Client: My target is a carboxymuconolactone decarboxylase-like domain-containing protein: MKTRIHIDKVESAGYRAVLGLEKFIESTPLTRTHKDLIKIRSSQINGCAFCIDMHTKDARKAGETEQRIYALNAWRDAPFFSEEERAILALTEEVTLITNHVKDETYEQAAKVLDETYLAQVILAIITINVWNRIGITTKLIPA

My starting design is a 65-residue minibinder: QPIAWNPELAIEWLEAFEEFLDEFEAEYRANHPGADMHMGNPEYSEAFKEADDRFSAEFRRRQAQ

Predicted complex (target, then binder):
């Protein structure tokens, strides 16, 4: 399968800005578990095969269970996710599907269980993976 | 891995990251003349991931102090 342009080669300055955003996310106290859930769920919704492959493998290496990954797209009805994780997943879905807006209920639940700084970091992490998903999908990156 | 939030250290790290990117690219080019340097190249991508992991590990060590 033929890939399209390689943005990091063609427009490196812009690509490095995206790398900087990712590096900022890595500098925050966001837990590995929260980052992995955000990345996998957004990638599933957006349909980025490259991103799904990468982030599920990375999450499993870090100790995430197969059963939680398998159930992630049905997390609402699965008993495997904590109150914090469920709030983050709901926000992840709605920020990813942004044209449907973010419901007051979803935001308020996230604000209830997360402090203001952490909530901002979660929102930025969701935005960041969505940037990567768009790059990967638009340029037809293929899982290795 | 919980890390204490230190925005001043994070800013320093982001600045150092730009220099790291320059250094990685220069070193890779010197060691692989004529190589196709982009993330779609598995050899380049793997080398980048290894270097990036080391850079991030150094930052985490500094945060733990």
């Amino acid at each position: 399968m033929k890939t399209r342009i390689h943005i990091d080669k063609v427009e490196s300055a812009g690509y490095r800005a995206v790398l900087g955003l990712e590096k900022f996310i890595e500098s925050t106290p966001l837990t590995r578990t929260h980052k992995d859930l955000i990345k996998i769920r957004s990638s599933q919704i957006n349909g980025c095969a490259f991103c799904i492959d990468m982030h599920t493998k990375d999450a499993r290496k870090a100790g995430e269970t197969e059963q939680r990954i398998y159930a992630l797209n049905a997390w609402r009805d699965a008993p495997f996710f904590s109150e914090e994780e469920r709030a983050i997943l709901a926000l992840t879905e709605e920020v990813t599907l942004i044209t449907n807006h973010v419901k007051d209920e979803t935001y308020e639940q996230a604000a209830k269980v997360l402090d203001e700084t952490y909530l901002a970091q979660v929102i930025l992490a969701i935005i960041t993976i969505n940037v990567w998903n768009r790059i990967g999908i638009t340029t037809k990156l293929i899982p290795a | 891995q919980p890390i204490a939030w230190n925005p001043e250290l994070a800013i320093e790290w982001l600045e150092a990251f730009e220099e790291f990117l320059d250094e990685f690219e220069a070193e890779y080019r010197a060691n692989h003349p004529g190589a196709d340097m982009h993330m779609g190249n598995p050899e380049y991508s793997e080398a980048f991931k290894e270097a990036d992991d080391r850079f991030s590990a150094e930052f985490r060590r500094r945060q733990a102090q």

How does it sit?

Consultant: All structures and binding effects here are computed predictions, not measurements. The binder lays two helices against the target's helical stretch from Tyr15 to Ser27. In the first, Trp13, Leu14, Phe17 and Leu21 provide packing, while Glu18, Asp22 and Glu25 form salt bridges with target Arg16. In the second, Asp52 pairs with target Lys23. The connecting loop reaches target His6, Asp8 and Lys9.

Client: Suppose I say Glu18→Tyr + Ser45→Phe would impair recognition of the target. True?

Consultant: Not true; predicted recognition improves. Tyr18 trades a salt bridge to target Arg16 for packing, while still hydrogen-bonding to its backbone. Ser45 has no lasting contact, but Phe45 reaches target Phe50 and Met54, a nonpolar patch suited to a ring. Either replacement could be responsible, and both enter the incumbent, the best design so far.

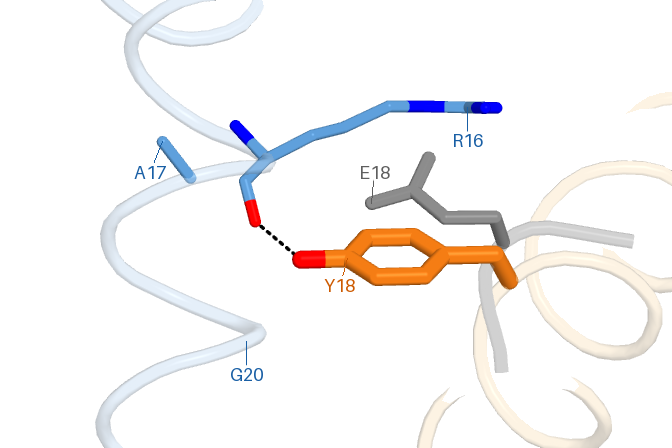
Glu18→Tyr near target Arg16, Ala17 and Gly20, with the old side chain gray, the new orange and target residues blue. Only one of the repeated predictions is pictured each time, with dashes for its possible hydrogen bonds; a bond that most other predictions lack is treated as absent in the text.

Client: Give a verdict on Ala10→Asp: tighter, looser, or same binding?

Consultant: Looser, in the prediction. Both side chains lie against target Phe24, but aspartate brings a charge to that nonpolar ring. The likely cost of shielding it from water seems to outweigh a new salt bridge between binder Arg60 and target Glu26.

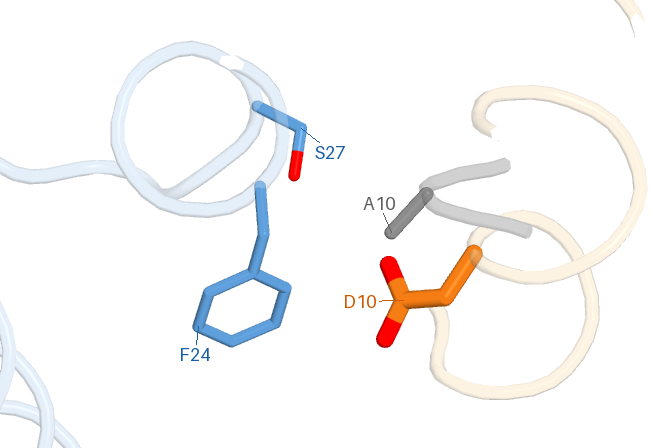
Ala10→Asp beside target Phe24 and Ser27.

Client: Is the Leu21→Glu + Asp52→Leu variant going to bind worse?

Consultant: Yes, far worse by prediction, with no reliable bound arrangement. The variant removes the leucine resting on target Arg16 and Leu19 and the acid paired with target Lys23. Either loss could matter.

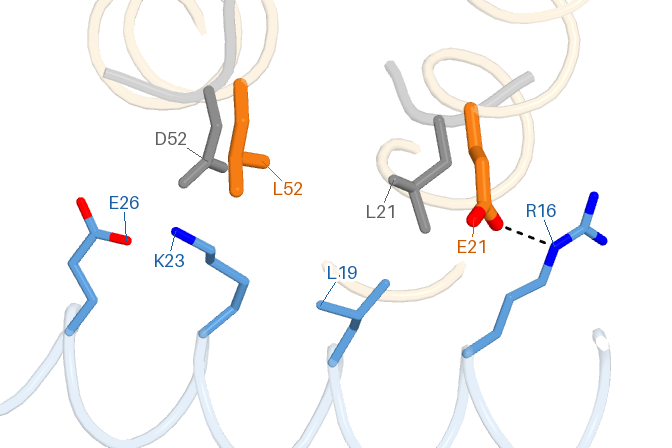
Leu21→Glu + Asp52→Leu with target Arg16, Leu19, Lys23 and Glu26.

Client: I only have budget for variants that improve binding. Does Tyr18→His + Asp52→Gly qualify?

Consultant: It doesn't; predicted binding drops sharply, and the binder's placement becomes uncertain. Histidine offers target Arg16 a smaller ring, while glycine cannot pair with target Lys23 and may destabilize the binder's helix.

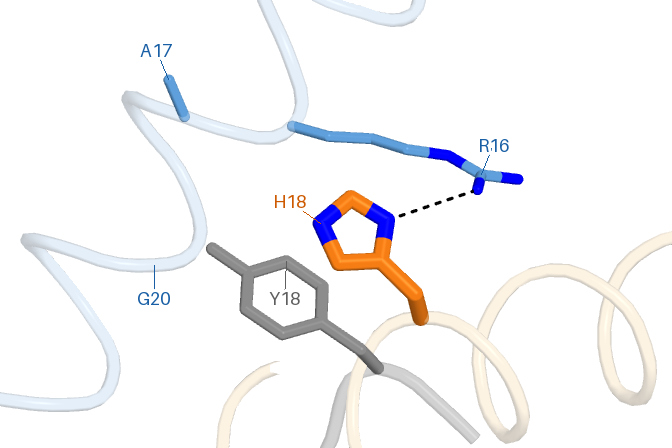
Tyr18→His near target Arg16, Ala17 and Gly20.

Client: Assess whether Leu21→Lys + Glu25→Tyr damages binding.

Consultant: It does; modeled binding suffers badly, leaving no trustworthy complex. Both original residues touch target Arg16. Replacing the leucine with a positive charge while removing a neighboring acid plausibly makes this region inhospitable to arginine.

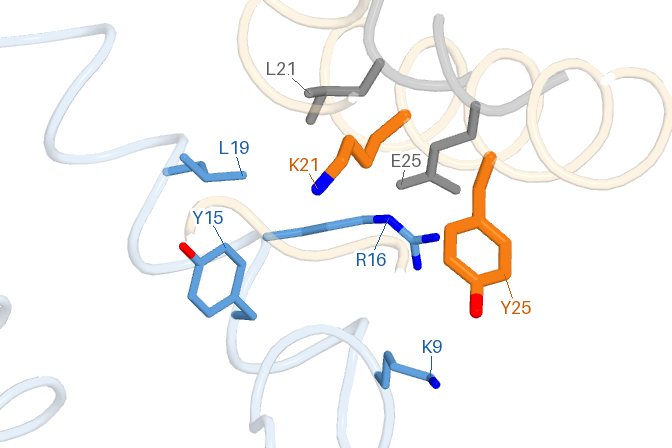
Leu21→Lys + Glu25→Tyr with target Lys9, Tyr15, Arg16 and Leu19.

Client: How would binding shift if the binder took on Leu14→Val + Leu21→Ile?

Consultant: It is predicted to stay about level, so the incumbent stands. Position 14 keeps target Lys23 and exchanges Gly20 for Phe24. Ile21 holds target Arg16 but lets go of Leu19. Both side chains remain nonpolar, which may explain the tolerance.

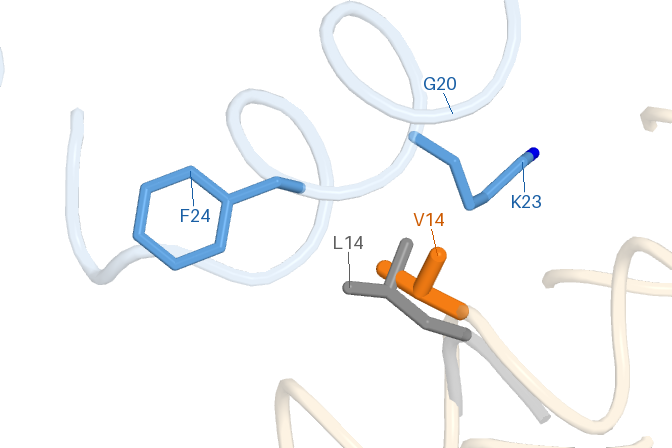
Leu14→Val beside target Gly20, Lys23 and Phe24.

Client: Phe45→Trp + Phe48→Lys would impair recognition. True?

Consultant: True, predicted recognition is impaired. Trp45 keeps target Phe50 but loses Met54, so the larger ring may fit less well. Position 48 only grazes target Leu19 either way, though lysine puts a charge near that nonpolar residue.

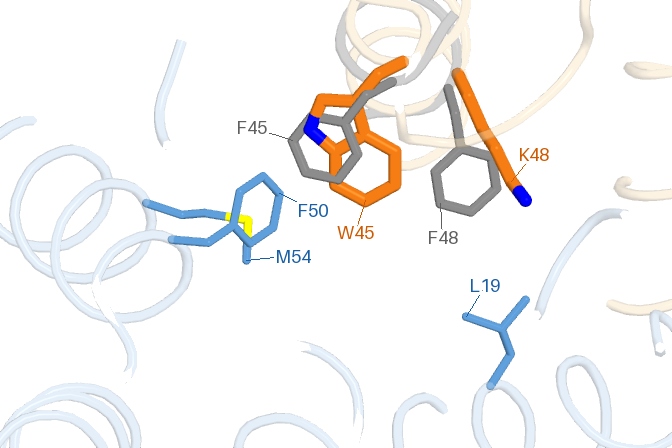
Phe45→Trp + Phe48→Lys with target Leu19, Phe50 and Met54.

Client: What's the verdict on Leu21→Ala + Gly40→His: tighter, looser, or the same?

Consultant: Looser, as modeled. His40 turns a marginal loop contact into packing against target His6, Thr139 and Leu141, with a hydrogen bond to Thr139. But Ala21 loses target Leu19 and hardly reaches Arg16. That gap may cost more than the loop gains.

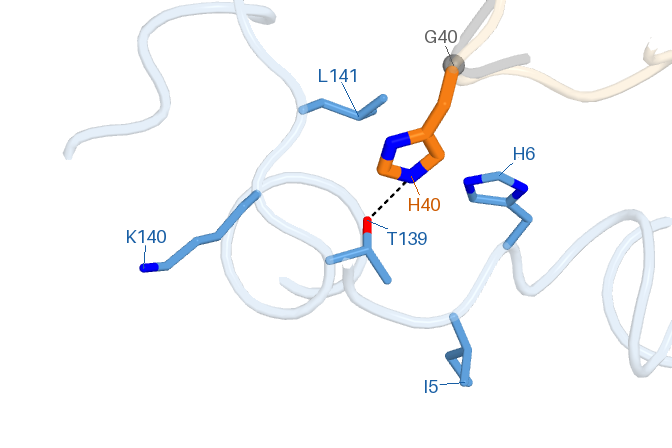
Gly40→His among target Ile5, His6, Thr139, Lys140 and Leu141.

Client: Will Lys49→Glu + Asp52→Phe bind worse?

Consultant: Yes, much worse in the prediction, which finds no dependable placement. Lys49 lies on target Met54 and pairs with Asp58, an acid that glutamate would probably repel. Phe52 also removes the charged partner of target Lys23.

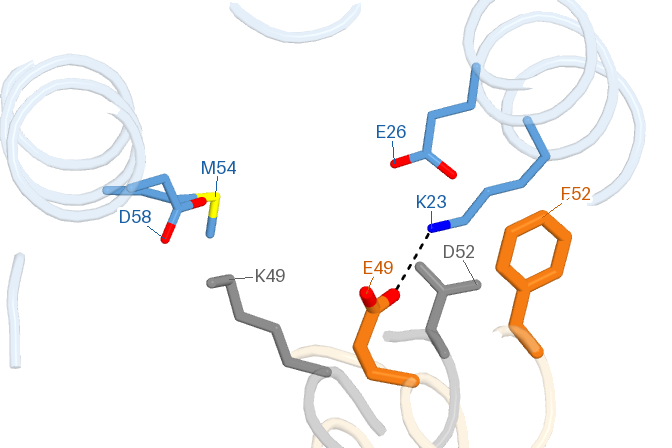
Lys49→Glu + Asp52→Phe with target Lys23, Glu26, Met54 and Asp58.

Client: Does Lys49→Arg + Arg54→Glu qualify for my improvements-only budget?

Consultant: It qualifies; predicted binding goes up, and both replacements join the incumbent. Arg49 preserves lysine's contacts with target Met54 and Asp58, while binder position 54 stays off the interface. Binder Tyr18 adds packing on target Gly20, but the contacts don't clearly explain the gain.

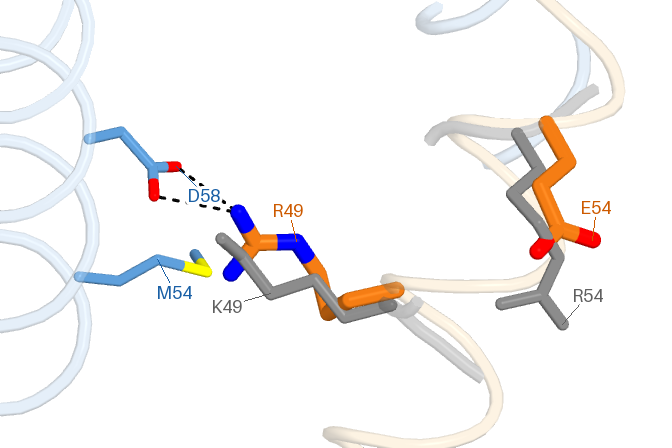
Lys49→Arg + Arg54→Glu with target Met54 and Asp58.

Client: Assess whether Pro42→Ser + Asp52→Thr harms binding.

Consultant: It does; computed binding suffers greatly. Position 42 only brushes target Ala144 before and after. Neutral Thr52 loses the salt bridge to target Lys23, and binder Phe55 also slips off that lysine. Every variant lacking Asp52 so far fares badly, suggesting its charge matters, though each carries another replacement.

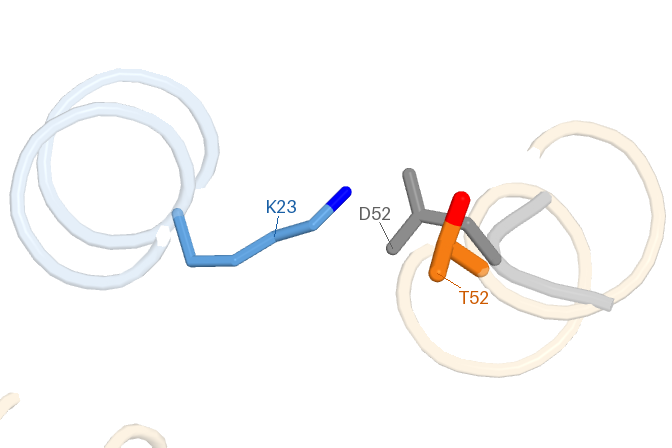
Asp52→Thr beside target Lys23.

Client: How would binding shift with Ala10→Val + Ile11→Ala?

Consultant: It is predicted to strengthen, making this the incumbent. Ala10 by now just skims target Ser27, whereas Val10 reaches Phe24, a sensible nonpolar match. Position 11 has no lasting contact either way. Binder Trp5 withdraws from target Phe24, Thr28 and Pro29, while binder Trp13 and Arg60 gain hydrogen bonds to the target backbone. Neither replacement can take sole credit.

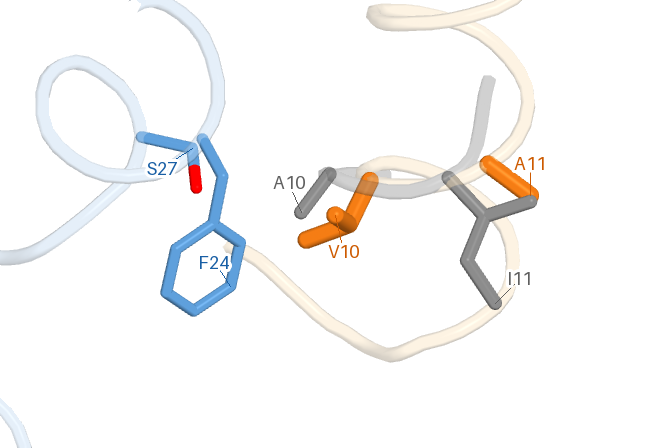
Ala10→Val + Ile11→Ala with target Phe24 and Ser27.

Client: Phe17→Lys + Phe55→Tyr would impair recognition. True?

Consultant: True, and the predicted loss is large. Both phenylalanines lie against target Lys23. Lys17 stays there, bringing a like charge, and loses target Leu19; Tyr55 makes no stable contact. The lysine's hydrocarbon stem probably prefers nonpolar neighbors.

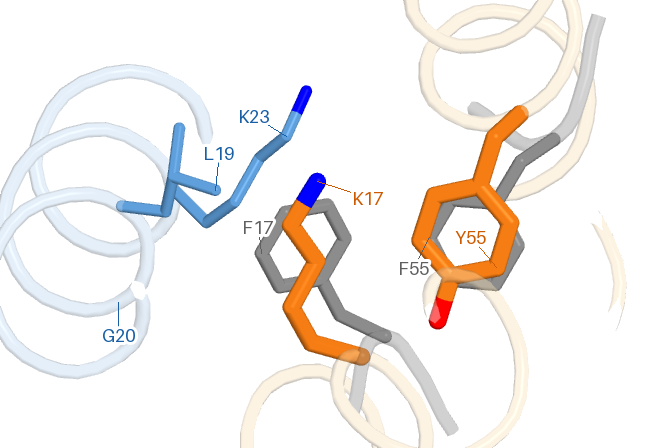
Phe17→Lys + Phe55→Tyr with target Leu19, Gly20 and Lys23.

Client: Your verdict on Trp13→Tyr + Met39→Tyr: tighter, looser, or the same?

Consultant: Looser, by prediction. Tyr13 still touches target Lys23 and hydrogen-bonds to Glu26, but lacks tryptophan's bond to the Lys23 backbone. Tyr39 keeps methionine's contacts with target Asp8 and Tyr15 and adds Leu19. Binder Phe48, Phe55 and Ser56 lose contacts, so the new rings may unsettle the second helix.

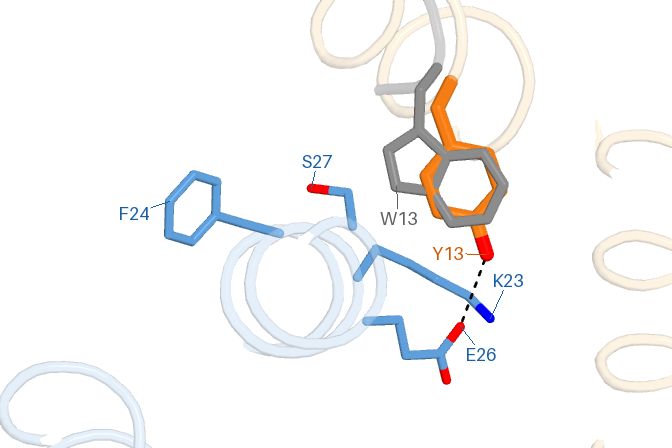
Trp13→Tyr near target Lys23, Phe24, Glu26 and Ser27.

Client: Is Leu21→Glu + His38→Leu going to bind worse?

Consultant: Yes, far worse as modeled, even though Glu21 forms a salt bridge with target Arg16 and still touches Leu19. An acid may be poorly accommodated against that leucine. Leu38 also gives up histidine's hydrogen bond to target His6 and its packing on His6 and Lys9, making a backbone bond to Asp8 instead.

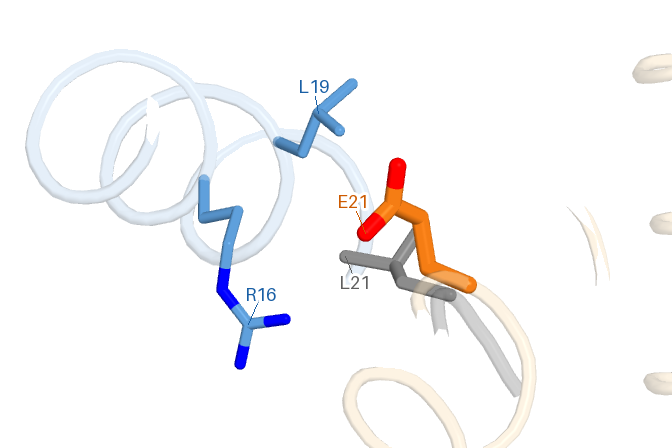
Leu21→Glu beside target Arg16 and Leu19.

Client: Does Tyr18→His + Arg49→Leu earn a place in my budget?

Consultant: It doesn't; predicted binding falls steeply. His18 scarcely reaches target Arg16, losing tyrosine's backbone hydrogen bond and its packing on Gly20. Leu49 loses both target Met54 and the salt bridge to Asp58. Both helices give up a likely anchor.

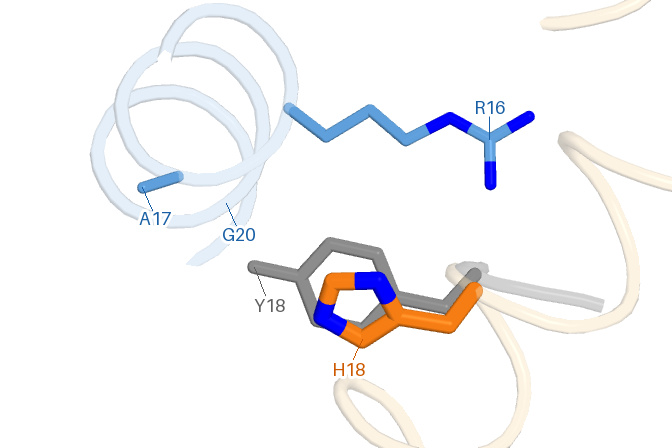
Tyr18→His alongside target Arg16, Ala17 and Gly20.

Client: Assess whether Trp13→Arg + Phe45→Ala damages binding.

Consultant: It does; expected binding suffers severely. Arg13 leaves target Lys23 and Glu26 and merely skims Ser27, while Ala45 no longer reaches target Phe50 or Met54. Losing aromatic surface at both sites is the likely cause.

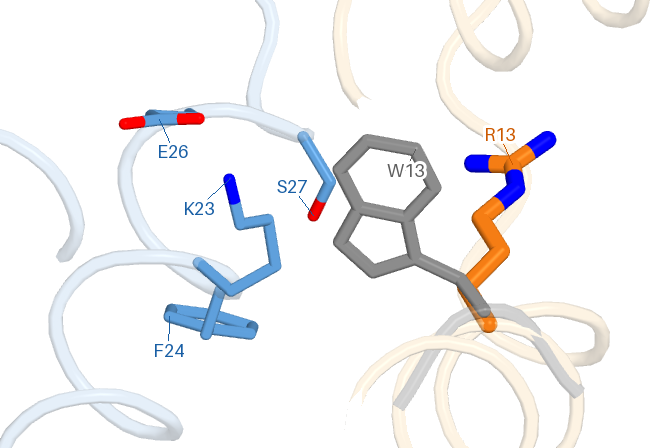
Trp13→Arg near target Lys23, Phe24, Glu26 and Ser27.

Client: How would binding respond to Tyr18→Val + Phe48→Arg?

Consultant: It is predicted to weaken greatly. The short Val18 loses hold of target Arg16 and Gly20. Arg48 stays against target Leu19, as Phe48 now does, and adds a hydrogen bond to Tyr15. However, binder Asp52 loses its salt bridge to target Lys23, perhaps distracted by the nearby arginine.

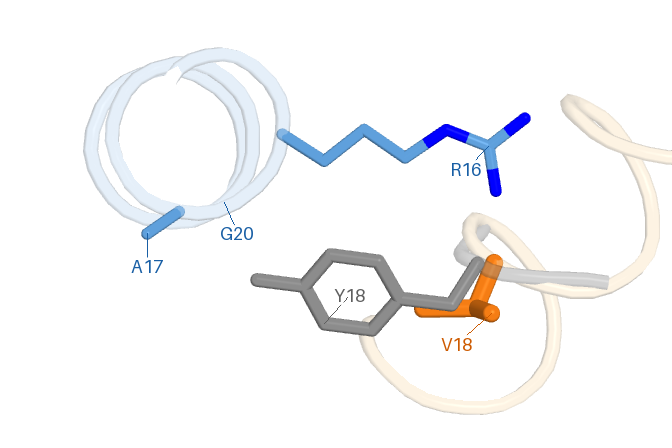
Tyr18→Val near target Arg16, Ala17 and Gly20.

Client: Trp5→Asp would impair recognition. True?

Consultant: Not true; predicted recognition improves, and this becomes the incumbent. Trp5 touches only target Ser27 at this stage, and Asp5 has no persistent contact. Instead, binder Pro2 settles on target Pro29, and binder Ile3 lies against target Ser27 with a hydrogen bond between their backbones. Removing the bulky ring apparently lets the tail lie closer.

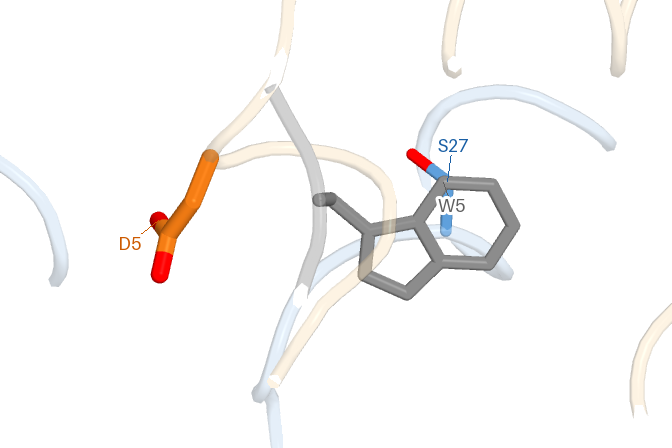
Trp5→Asp beside target Ser27.

Client: Which design comes out best overall?

Consultant: That one, with far better predicted binding than the start and a confidently modeled interface. It carries Trp5→Asp + Ala10→Val + Ile11→Ala + Glu18→Tyr + Ser45→Phe + Lys49→Arg + Arg54→Glu.

Its sequence is: QPIADNPELVAEWLEAFYEFLDEFEAEYRANHPGADMHMGNPEYFEAFREADDEFSAEFRRRQAQ

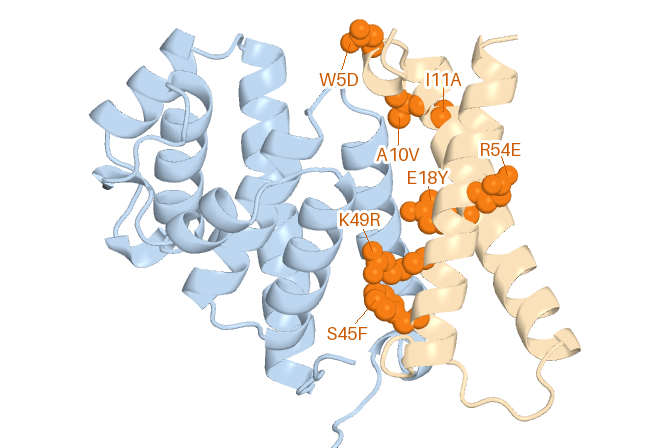
The whole final complex, with the target pale blue, the binder pale orange and side chains that differ from the start as orange spheres.

Client: So what does this target want from a binder?

Consultant: The predictions favor nonpolar packing around the target's long, charged side chains, with opposite charges at their tips. Most variants combine replacements, so individual roles are largely inferred.

Target Lys23 is best surrounded by binder Trp13, Phe17 and Phe55, with Asp52 supplying the charge. Target Arg16 suits binder Tyr18, a sizable aliphatic residue at 21, and the acids Asp22 and Glu25. On the second helix, the predictions favor Phe45 against target Phe50 and Met54, Phe48 against target Leu19, and a long, basic residue at 49 for target Asp58. In the loop, keep His38 and Met39 by target His6 and Asp8. Near the tail, they favor a modest nonpolar residue at 10 for target Phe24, and aspartate over tryptophan at 5, with the binder's backbone pairing with target Ser27.

Avoid an acid at binder position 10, positive charges at 13, 17 or 48, either charge at 21, smaller residues at 18, and losing the charges at 49 or 52. A new hydrogen bond or salt bridge offers little predicted benefit when the surrounding packing gives way.